# Reading a Nanobody Interface on a Bacterial PIN Domain

The target is a bacterial PIN domain protein; the sequence may be one domain of a longer chain. Many PIN domains cut RNA.

Target sequence: MQYVLDACALLAFLRGEEGADKIESLLLDNNNRCLAHAVNLCEVYFNLVREYGEPTARAAIQNFRDIGILTVDDMSEPFWQDAGNLKATIKRISLADCFGLVTARNFKSPFVTSDHHELEAVSQYFPEIEISFFR

The site is mostly helical. It offers greasy or partly greasy residues (F13, L14, A20, Y52, P55, A59, I67), polar T56 and N63, acidic D21, E24 and D66, and one basic residue, R58. G16 sits in a loop.

The binder is a nanobody, numbered sequentially along its chain.

Starting binder: QVQLAETGGGLVQPGGARTLSCAASESVKEFFAMGWYRQAPGKPRELVAEIDTEGRGTYGDSLKGRFTISRDNAANTVNLQMNNLAPEDTALYYCNALQIKNFYLNEYWGQGTQVTVSS

Structure prediction before any mutation:
């Protein structure tokens, strides 16, 4: 199975927050492939720089690579036009999550998140995108 | 459990110098970042200096040039050299260390050592 992780899932895992055990189970199952878009990793990066500093942010990105998270770095024109369309349609969701959602759609894989309020509208407008809440 | 112990605090005259030392109960190489924070009465805690595994130091605003952080692998310490001290440098100075262990981020703090610069 493939799963696309947003920034809140990655941070919750790293910090051992509520729901981290579910994310750990996804990551440690050898039958799974976990993906994150580079924009969502950028969001993890700047959050960790603000809270702990750049060495921590670099160590966290390396930790995600070590556990097997694959980076999706698609910035092609069709890709970001799709992300822009999501943002235009659902104004509340972050641009970073739009890149994560397009990644999830393109890989036909669940988008793993904790943001019930922002992402509930996605199911109404884009029912082809599966949303999975880890908490 | 990781323990951090600060030494080197005390009373100092304006313009003076001090070296703070932080000893860790594990090898300092086990931490991807170690550093010093300070908190003056009534103020938030702020970064003073942080050193990474490659020896690169990051300093709080306006402290670079007066303060120098270094790692001493042989002594298993991280040291803060403070020069040209002024009354505004009076604070409780804390050692901080960061590691990832079993894929989780862990943060450790010392109990702090007081530096008091007489006015």

In the starting model, CDR1 contributes F32, which rests against the target's P55, T56 and A59. CDR2 contributes E50 and D52, both against P55, and R56, close to the like-charged R58. CDR3 supplies the rest, chiefly through L98, I100, F103, Y104, L105 and E107. Every structure and outcome here is a model's prediction, so experiments might show something different.

Each variant below is compared with the incumbent, the best design so far. Try to answer each question before reading on.

## 1. Y104R

Binder residue Y104, in CDR3, packs against the target's F13 and G16 and hydrogen-bonds to E24. The mutation replaces this aromatic side chain with a longer, positively charged one. Any binding benefit from Y104R?

Yes, a large predicted benefit, and Y104R is carried forward. R104 forms salt bridges with the target's D21 and E24, hydrogen-bonds to the backbone of F13 and still packs on F13. Elsewhere, the binder's D52 gains a salt bridge with R58. The likely reason is charge: a basic side chain suits this acidic corner.

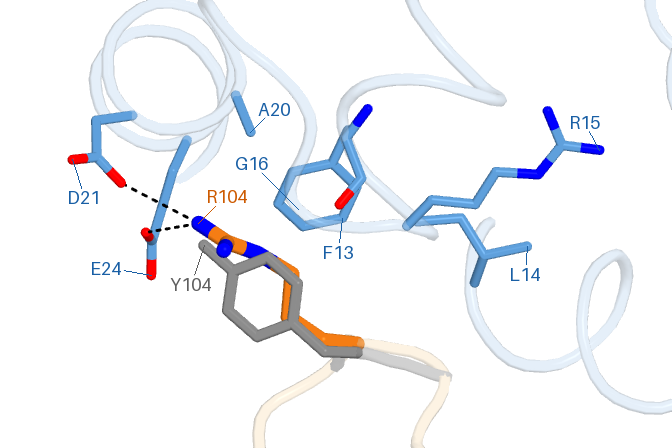
Close-up of Y104R, with the old side chain gray, the new one orange, and target residues including F13, D21 and E24 blue. Dashes in these pictures mark polar contacts in a single prediction; the discussion ignores those that don't recur across predictions.

## 2. D52M and F103V

In the incumbent, the binder's D52 (CDR2) touches P55 and pairs with R58. Its F103 (CDR3) packs against the target's F13, N63, D66 and I67, while its backbone hydrogen-bonds to N63. Is the variant with both mutations a poorer binder of the target than the incumbent?

Yes, a much poorer binder, by prediction. The model finds no reliable placement for the new side chains, so there are no new contacts to interpret. Methionine gives up a charge that faces R58, and valine is smaller than phenylalanine; either loss could matter, and the pair cannot separate them.

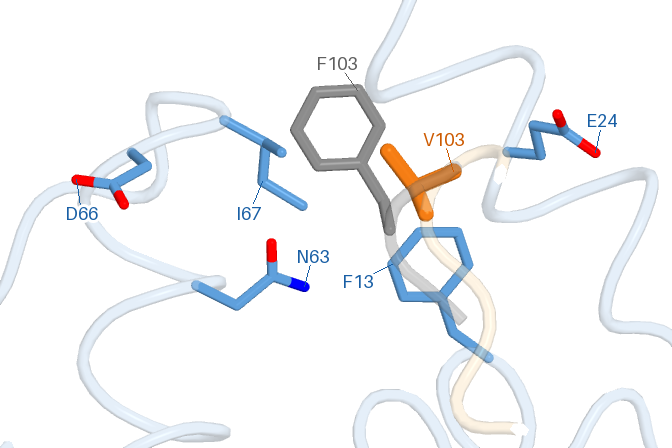
Close-up of F103V, with the target's F13, E24, N63, D66 and I67.

## 3. A33F and L105A

The binder's A33 (CDR1) only grazes P55. Its L105 (CDR3) packs on the target's L14, Y52 and T56 and shares a backbone-to-backbone hydrogen bond with L14. Do A33F and L105A together leave the binding affinity of the binder intact?

No, predicted affinity drops sharply. Neither new side chain settles into a trustworthy position. A33F adds bulk while L105A removes greasy surface, so the fault could lie with either mutation or both.

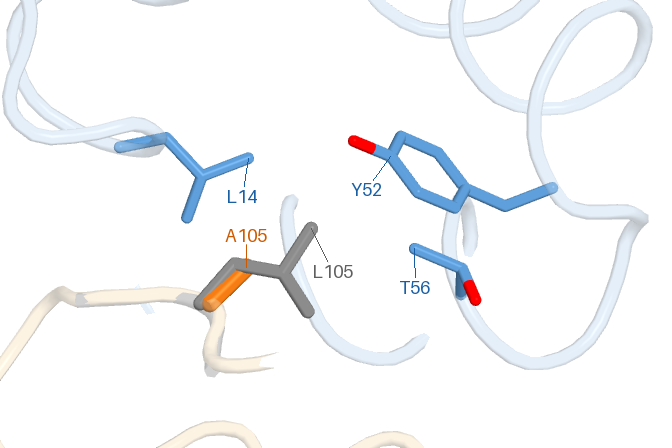
Close-up of L105A, laid onto the earlier design's pose, with the target's L14, Y52 and T56.

## 4. L105I

This variant changes the binder's L105 alone, swapping one greasy side chain for another of the same size but different shape. The leucine touches L14, Y52 and T56. True or false: relative to the incumbent, L105I would favor binding to the target.

False; it is predicted to disfavor binding, and strongly. I105 keeps the backbone hydrogen bond with L14 and the packing on L14 and Y52, but loses T56. Nearby, F103 loses its contact with D66, and R104 its packing on F13. Since greasiness is preserved, side-chain shape probably matters here.

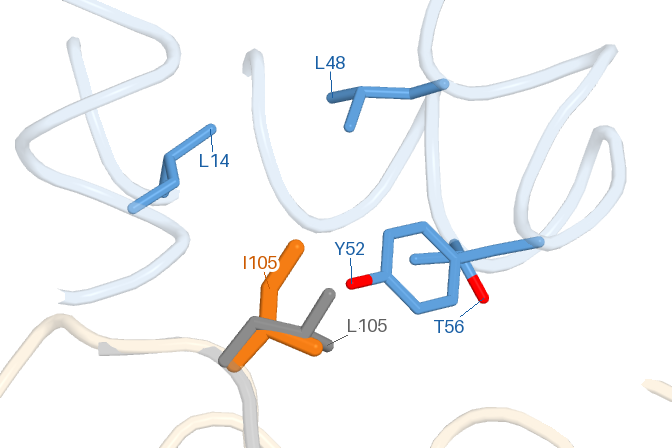
Close-up of L105I, with the target's L14, L48, Y52 and T56.

## 5. R104I

The binder's R104 holds salt bridges to the target's D21 and E24, a hydrogen bond to the backbone of F13, and packing on F13. Isoleucine is greasy and uncharged. Any binding benefit from R104I?

None. It's a predicted liability, a clear one though not among the most severe. I104 makes only light contact with F13, L14, R15 and G16, and both salt bridges are gone. A neutral side chain cannot replace arginine's charge beside two acids, which probably explains the loss.

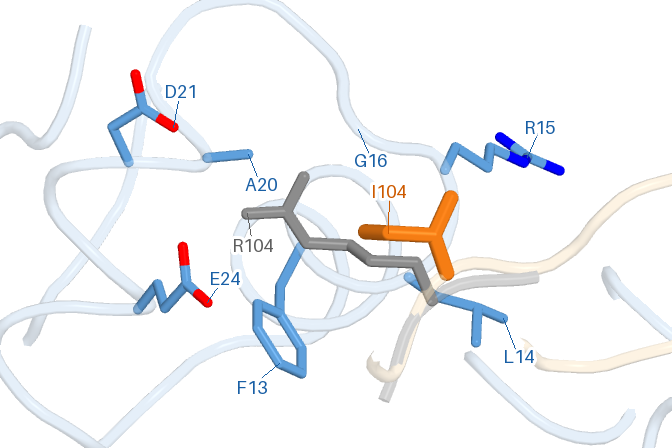
Close-up of R104I, with target residues including F13, D21 and E24.

## 6. I100L

The binder's I100, in CDR3, packs against the target's A59 and N63. Leucine has the same size and greasy character, with its branch placed differently. Is the I100L variant a poorer binder of the target than the incumbent?

Yes, a poorer binder, by a clear predicted margin. Yet L100 packs on the same two residues, A59 and N63, so the listed contacts do not explain the drop. A subtle difference in fit is possible, but remains a guess.

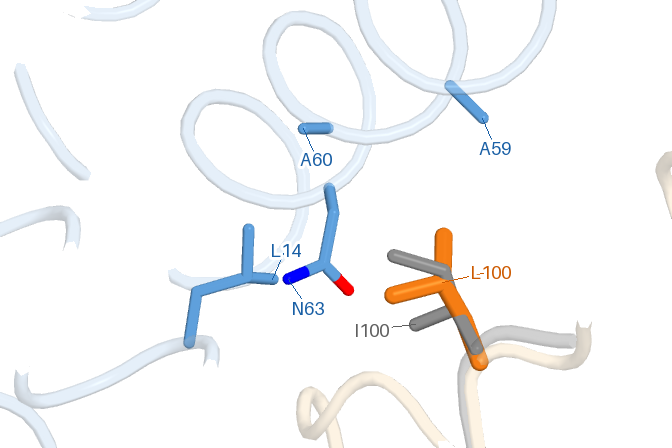
Close-up of I100L, with the target's L14, A59, A60 and N63.

## 7. L105Q

Back at the binder's L105, which packs on L14, Y52 and T56, the mutation brings in a longer, polar side chain. Does L105Q leave the binding affinity of the binder intact?

No, affinity falls a long way in the prediction. The model offers no dependable position for Q105, so its contacts cannot be read. A plausible reason is polarity: glutamine is a weaker match than leucine for the greasy surface around L14 and Y52.

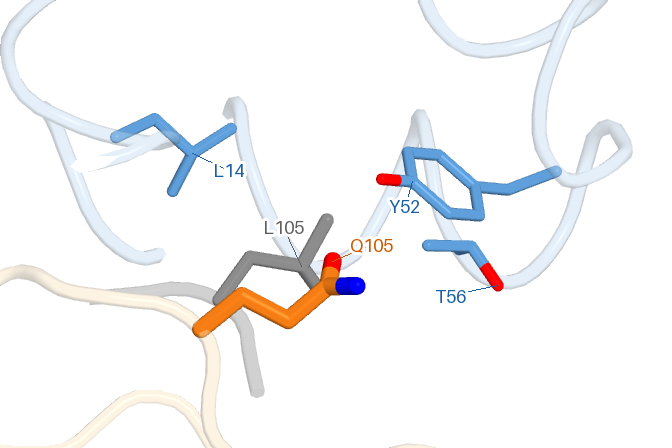
Close-up of L105Q, with the target's L14, Y52 and T56.

## 8. I100S

Here the binder's I100, which packs on the target's A59 and N63, becomes serine, a small polar residue. True or false: relative to the incumbent, I100S would favor binding to the target.

False; the prediction is that it would disfavor binding, by a wide margin. No firm placement emerges for S100. Serine has much less greasy surface to offer A59, a likely contributor to the loss.

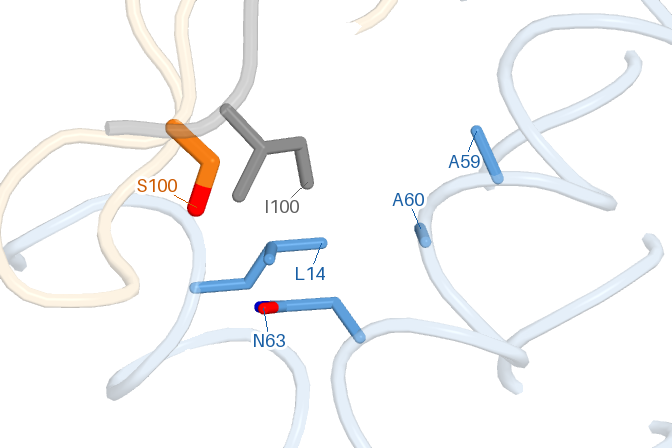
Close-up of I100S, with the target's L14, A59, A60 and N63.

## 9. F103M

The binder's F103 packs on the target's F13, N63, D66 and I67, and its backbone hydrogen-bonds to N63. Methionine is also greasy, but flexible and not aromatic. Any binding benefit from F103M?

None. It's a liability, with a clear predicted loss. M103 retains the backbone hydrogen bond and the packing on F13 and I67. It gives up packing on N63 and D66 and reaches E24 and L28 instead. The flat aromatic ring may simply suit this surface better.

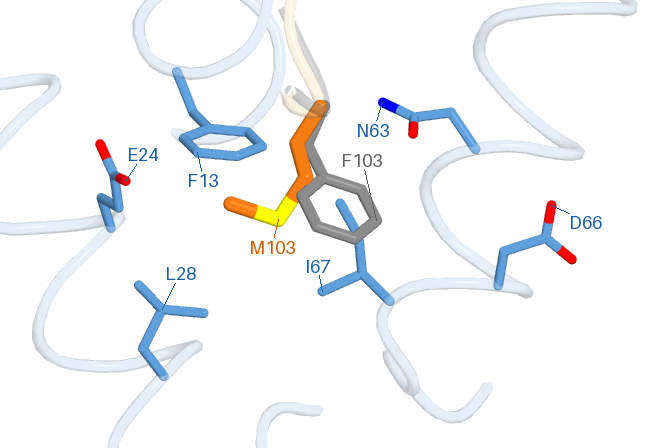
Close-up of F103M, with target residues including F13, L28, N63, D66 and I67.

## 10. E107R

Near the end of CDR3, the binder's E107 makes only slight contact with the target's Y52. The mutation reverses its charge. Is the E107R variant a poorer binder of the target than the incumbent?

Yes, a far poorer binder, according to the model. This is surprising from the contacts alone, because R107 packs more fully on Y52 than E107 does. Nothing in the listed contacts accounts for the loss; extra touching at one position does not guarantee a better predicted binder.

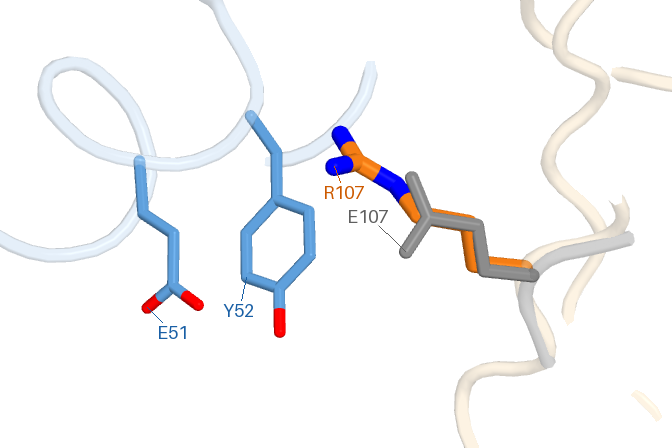
Close-up of E107R, with the target's E51 and Y52.

## 11. D52L and R104W

Two charged binder residues change together. D52 packs on P55 and pairs with R58; R104 bridges to D21 and E24, hydrogen-bonds to the backbone of F13 and packs on F13. Do D52L and R104W leave the binding affinity of the binder intact?

No, predicted affinity drops heavily. Neither L52 nor W104 has a position the model can support. Both mutations remove a charge that faces an opposite charge on the target, a likely source of trouble, but their shares cannot be told apart.

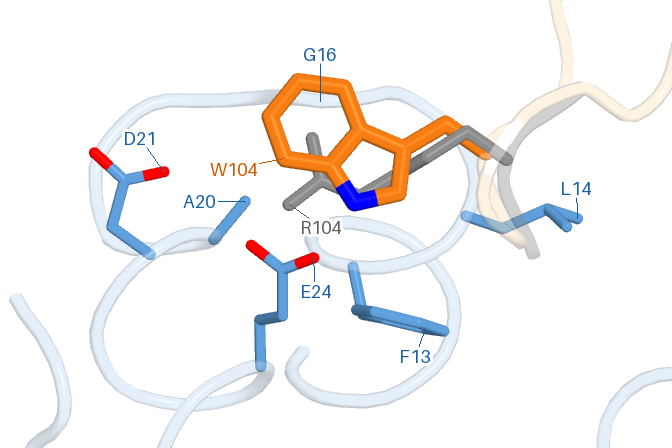
Close-up of R104W, with target residues including F13, G16, D21 and E24.

## 12. R104S

Now the binder's R104 changes alone, giving way to a short, uncharged, polar side chain. At stake are the salt bridges to D21 and E24 and the contacts with F13. True or false: relative to the incumbent, R104S would favor binding to the target.

False; it is expected to disfavor binding, again by a large margin. S104 has no reliable modelled position. Serine is polar but has neither arginine's charge nor its length, so it probably cannot serve the acidic pair.

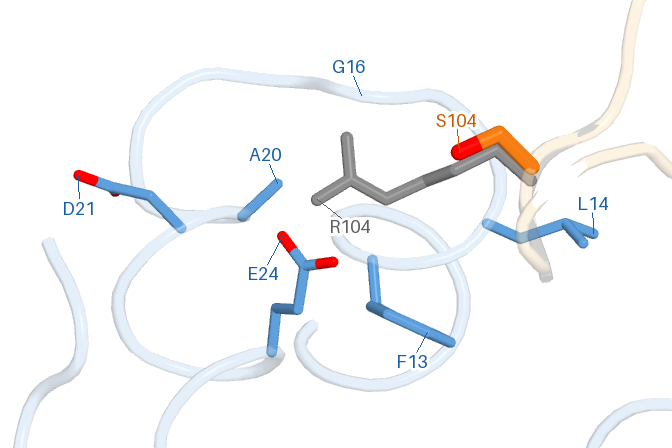
Close-up of R104S, with target residues including F13, D21 and E24.

## 13. L105N

The binder's L105, set against L14, Y52 and T56, is exchanged for asparagine, which is shorter than glutamine and also polar. Any binding benefit from L105N?

None. It's a serious liability in the prediction. The model cannot place N105 with confidence. As with L105Q, putting a polar side chain against a largely greasy surface is the likely problem.

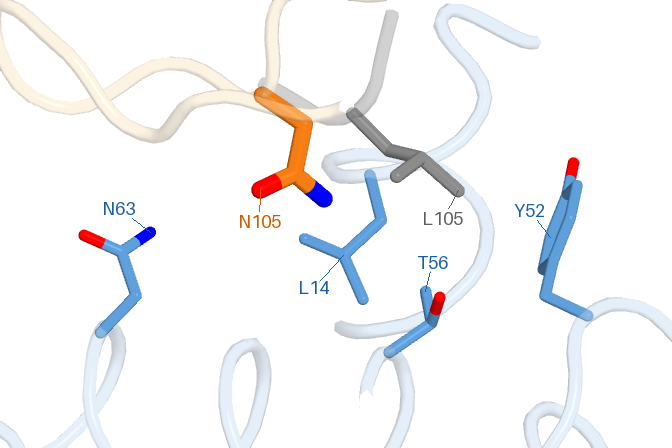
Close-up of L105N, with the target's L14, Y52, T56 and N63.

## 14. F32S and I100L

The binder's F32, in CDR1, packs on the target's P55, T56 and A59, while I100 packs on A59 and N63. Is the variant with F32S and I100L a poorer binder of the target than the incumbent?

Yes, a much poorer binder, by prediction. S32 only brushes T56 and A59, while L100 keeps the contacts of I100. E50 gains packing on P55 and L98 on T56, without rescuing the design. I100L alone gave a smaller loss, which suggests that F32S adds harm, perhaps through lost aromatic surface, though F32S is not tested alone.

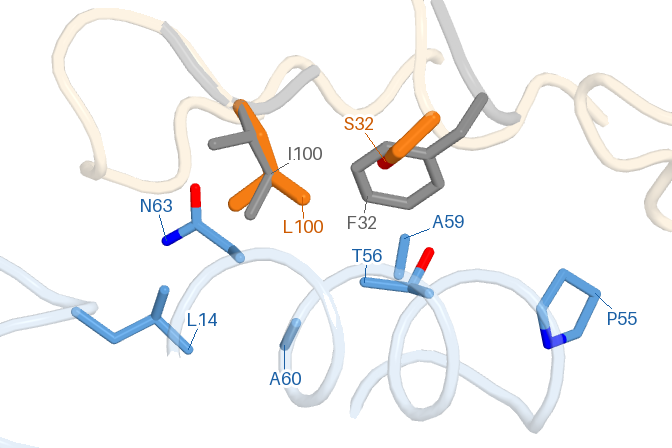
Close-up of F32S and I100L, with target residues including P55, T56, A59 and N63.

## 15. L98V

The binder's L98, at the start of CDR3, packs on the target's Y52. Valine is greasy too, but smaller. Does L98V leave the binding affinity of the binder intact?

No, affinity drops clearly in the prediction. V98 touches both Y52 and T56, yet F32 loses its packing on P55 and T56. The local gain may therefore be outweighed by the weakened CDR1 contact.

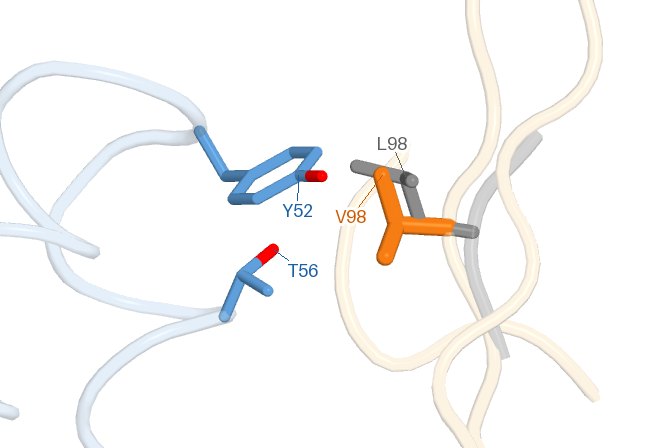
Close-up of L98V, with the target's Y52 and T56.

## 16. K101L and F103Y

The binder's K101, in CDR3, has no steady contact with the target. F103 packs on F13, N63, D66 and I67, with its backbone hydrogen-bonded to N63. Tyrosine keeps the aromatic ring and adds a hydroxyl. True or false: relative to the incumbent, K101L and F103Y together would favor binding to the target.

True, by a clear predicted margin, and both mutations are carried forward. Y103 reproduces the contacts of F103, L101 still lacks a steady partner, and I100 even loses its packing on A59. The contacts therefore don't explain the gain, and neither mutation can claim it alone.

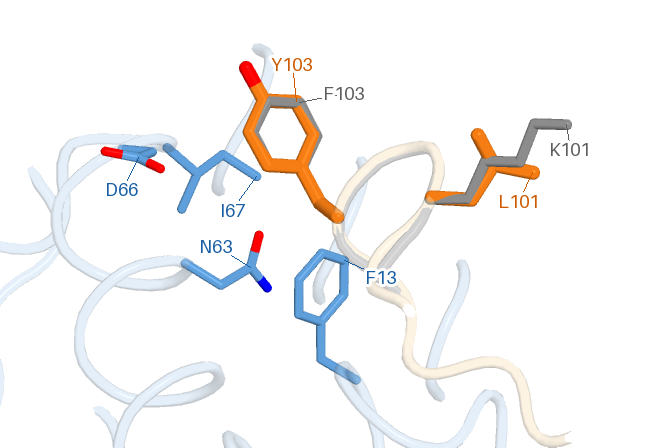
Close-up of K101L and F103Y, with the target's F13, N63, D66 and I67.

## 17. K29A and R104L

In the new incumbent, the binder's K29 (CDR1) has no steady contact. R104 bridges to D21 and E24, hydrogen-bonds to the backbone of F13, and packs on F13 and G16. Any binding benefit from K29A and R104L together?

None. The pair is a large predicted liability. A29 still touches nothing steadily, and L104 only skims F13, L14 and G16. I100 regains packing on A59, but that does not compensate. Loss of arginine's charge is the likelier cause, though K29A is not tested separately.

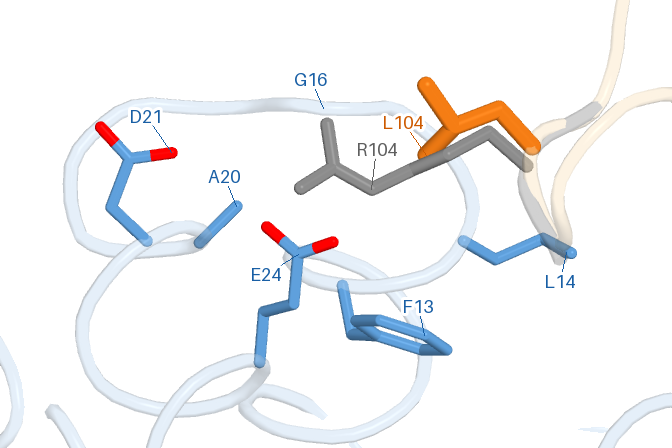
Close-up of R104L, with target residues including F13, G16, D21 and E24.

## The final design

The last incumbent is the overall best: the starting nanobody with Y104R, K101L and F103Y. It is predicted to bind far better than the start, with moderate confidence in its modelled interface.

Final binder: QVQLAETGGGLVQPGGARTLSCAASESVKEFFAMGWYRQAPGKPRELVAEIDTEGRGTYGDSLKGRFTISRDNAANTVNLQMNNLAPEDTALYYCNALQILNYRLNEYWGQGTQVTVSS

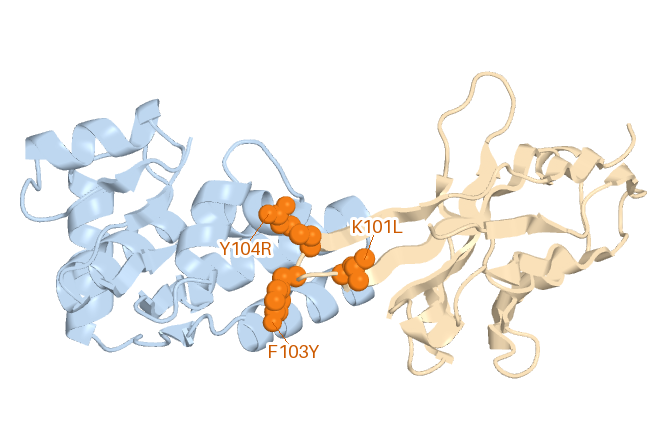
The whole final complex, with the target pale blue, the binder pale orange, and the side chains that differ from the start shown as orange spheres.

## What this target wants from a binder

The predictions favor a CDR3 that combines greasy packing with one well-placed positive charge. Position 104 wants arginine, facing the target's D21 and E24. Isoleucine and serine each fare worse there alone, and tryptophan and leucine fail in pairs.

Position 105 wants leucine against L14, Y52 and T56. Even isoleucine is predicted to cost a lot, as are glutamine and asparagine; alanine fails only alongside another mutation. Position 103 favors a large aromatic ring near F13, N63, D66 and I67. Methionine is worse, while tyrosine appears in the best design, its own share of the gain unresolved. Position 100 favors isoleucine over leucine and, more strongly, over serine. Position 98 favors leucine over valine.

Outside CDR3, an aromatic residue at 32 and an acid at 52, facing R58, look worth keeping, though their replacements were tried only in pairs. The binder's R56 lies near the like-charged R58 and remains untested. Avoid reversing the charge of E107, even though the reason is unclear. Above all, do not judge a mutation by contacts alone: some variants here keep or gain contacts and are still predicted to bind worse.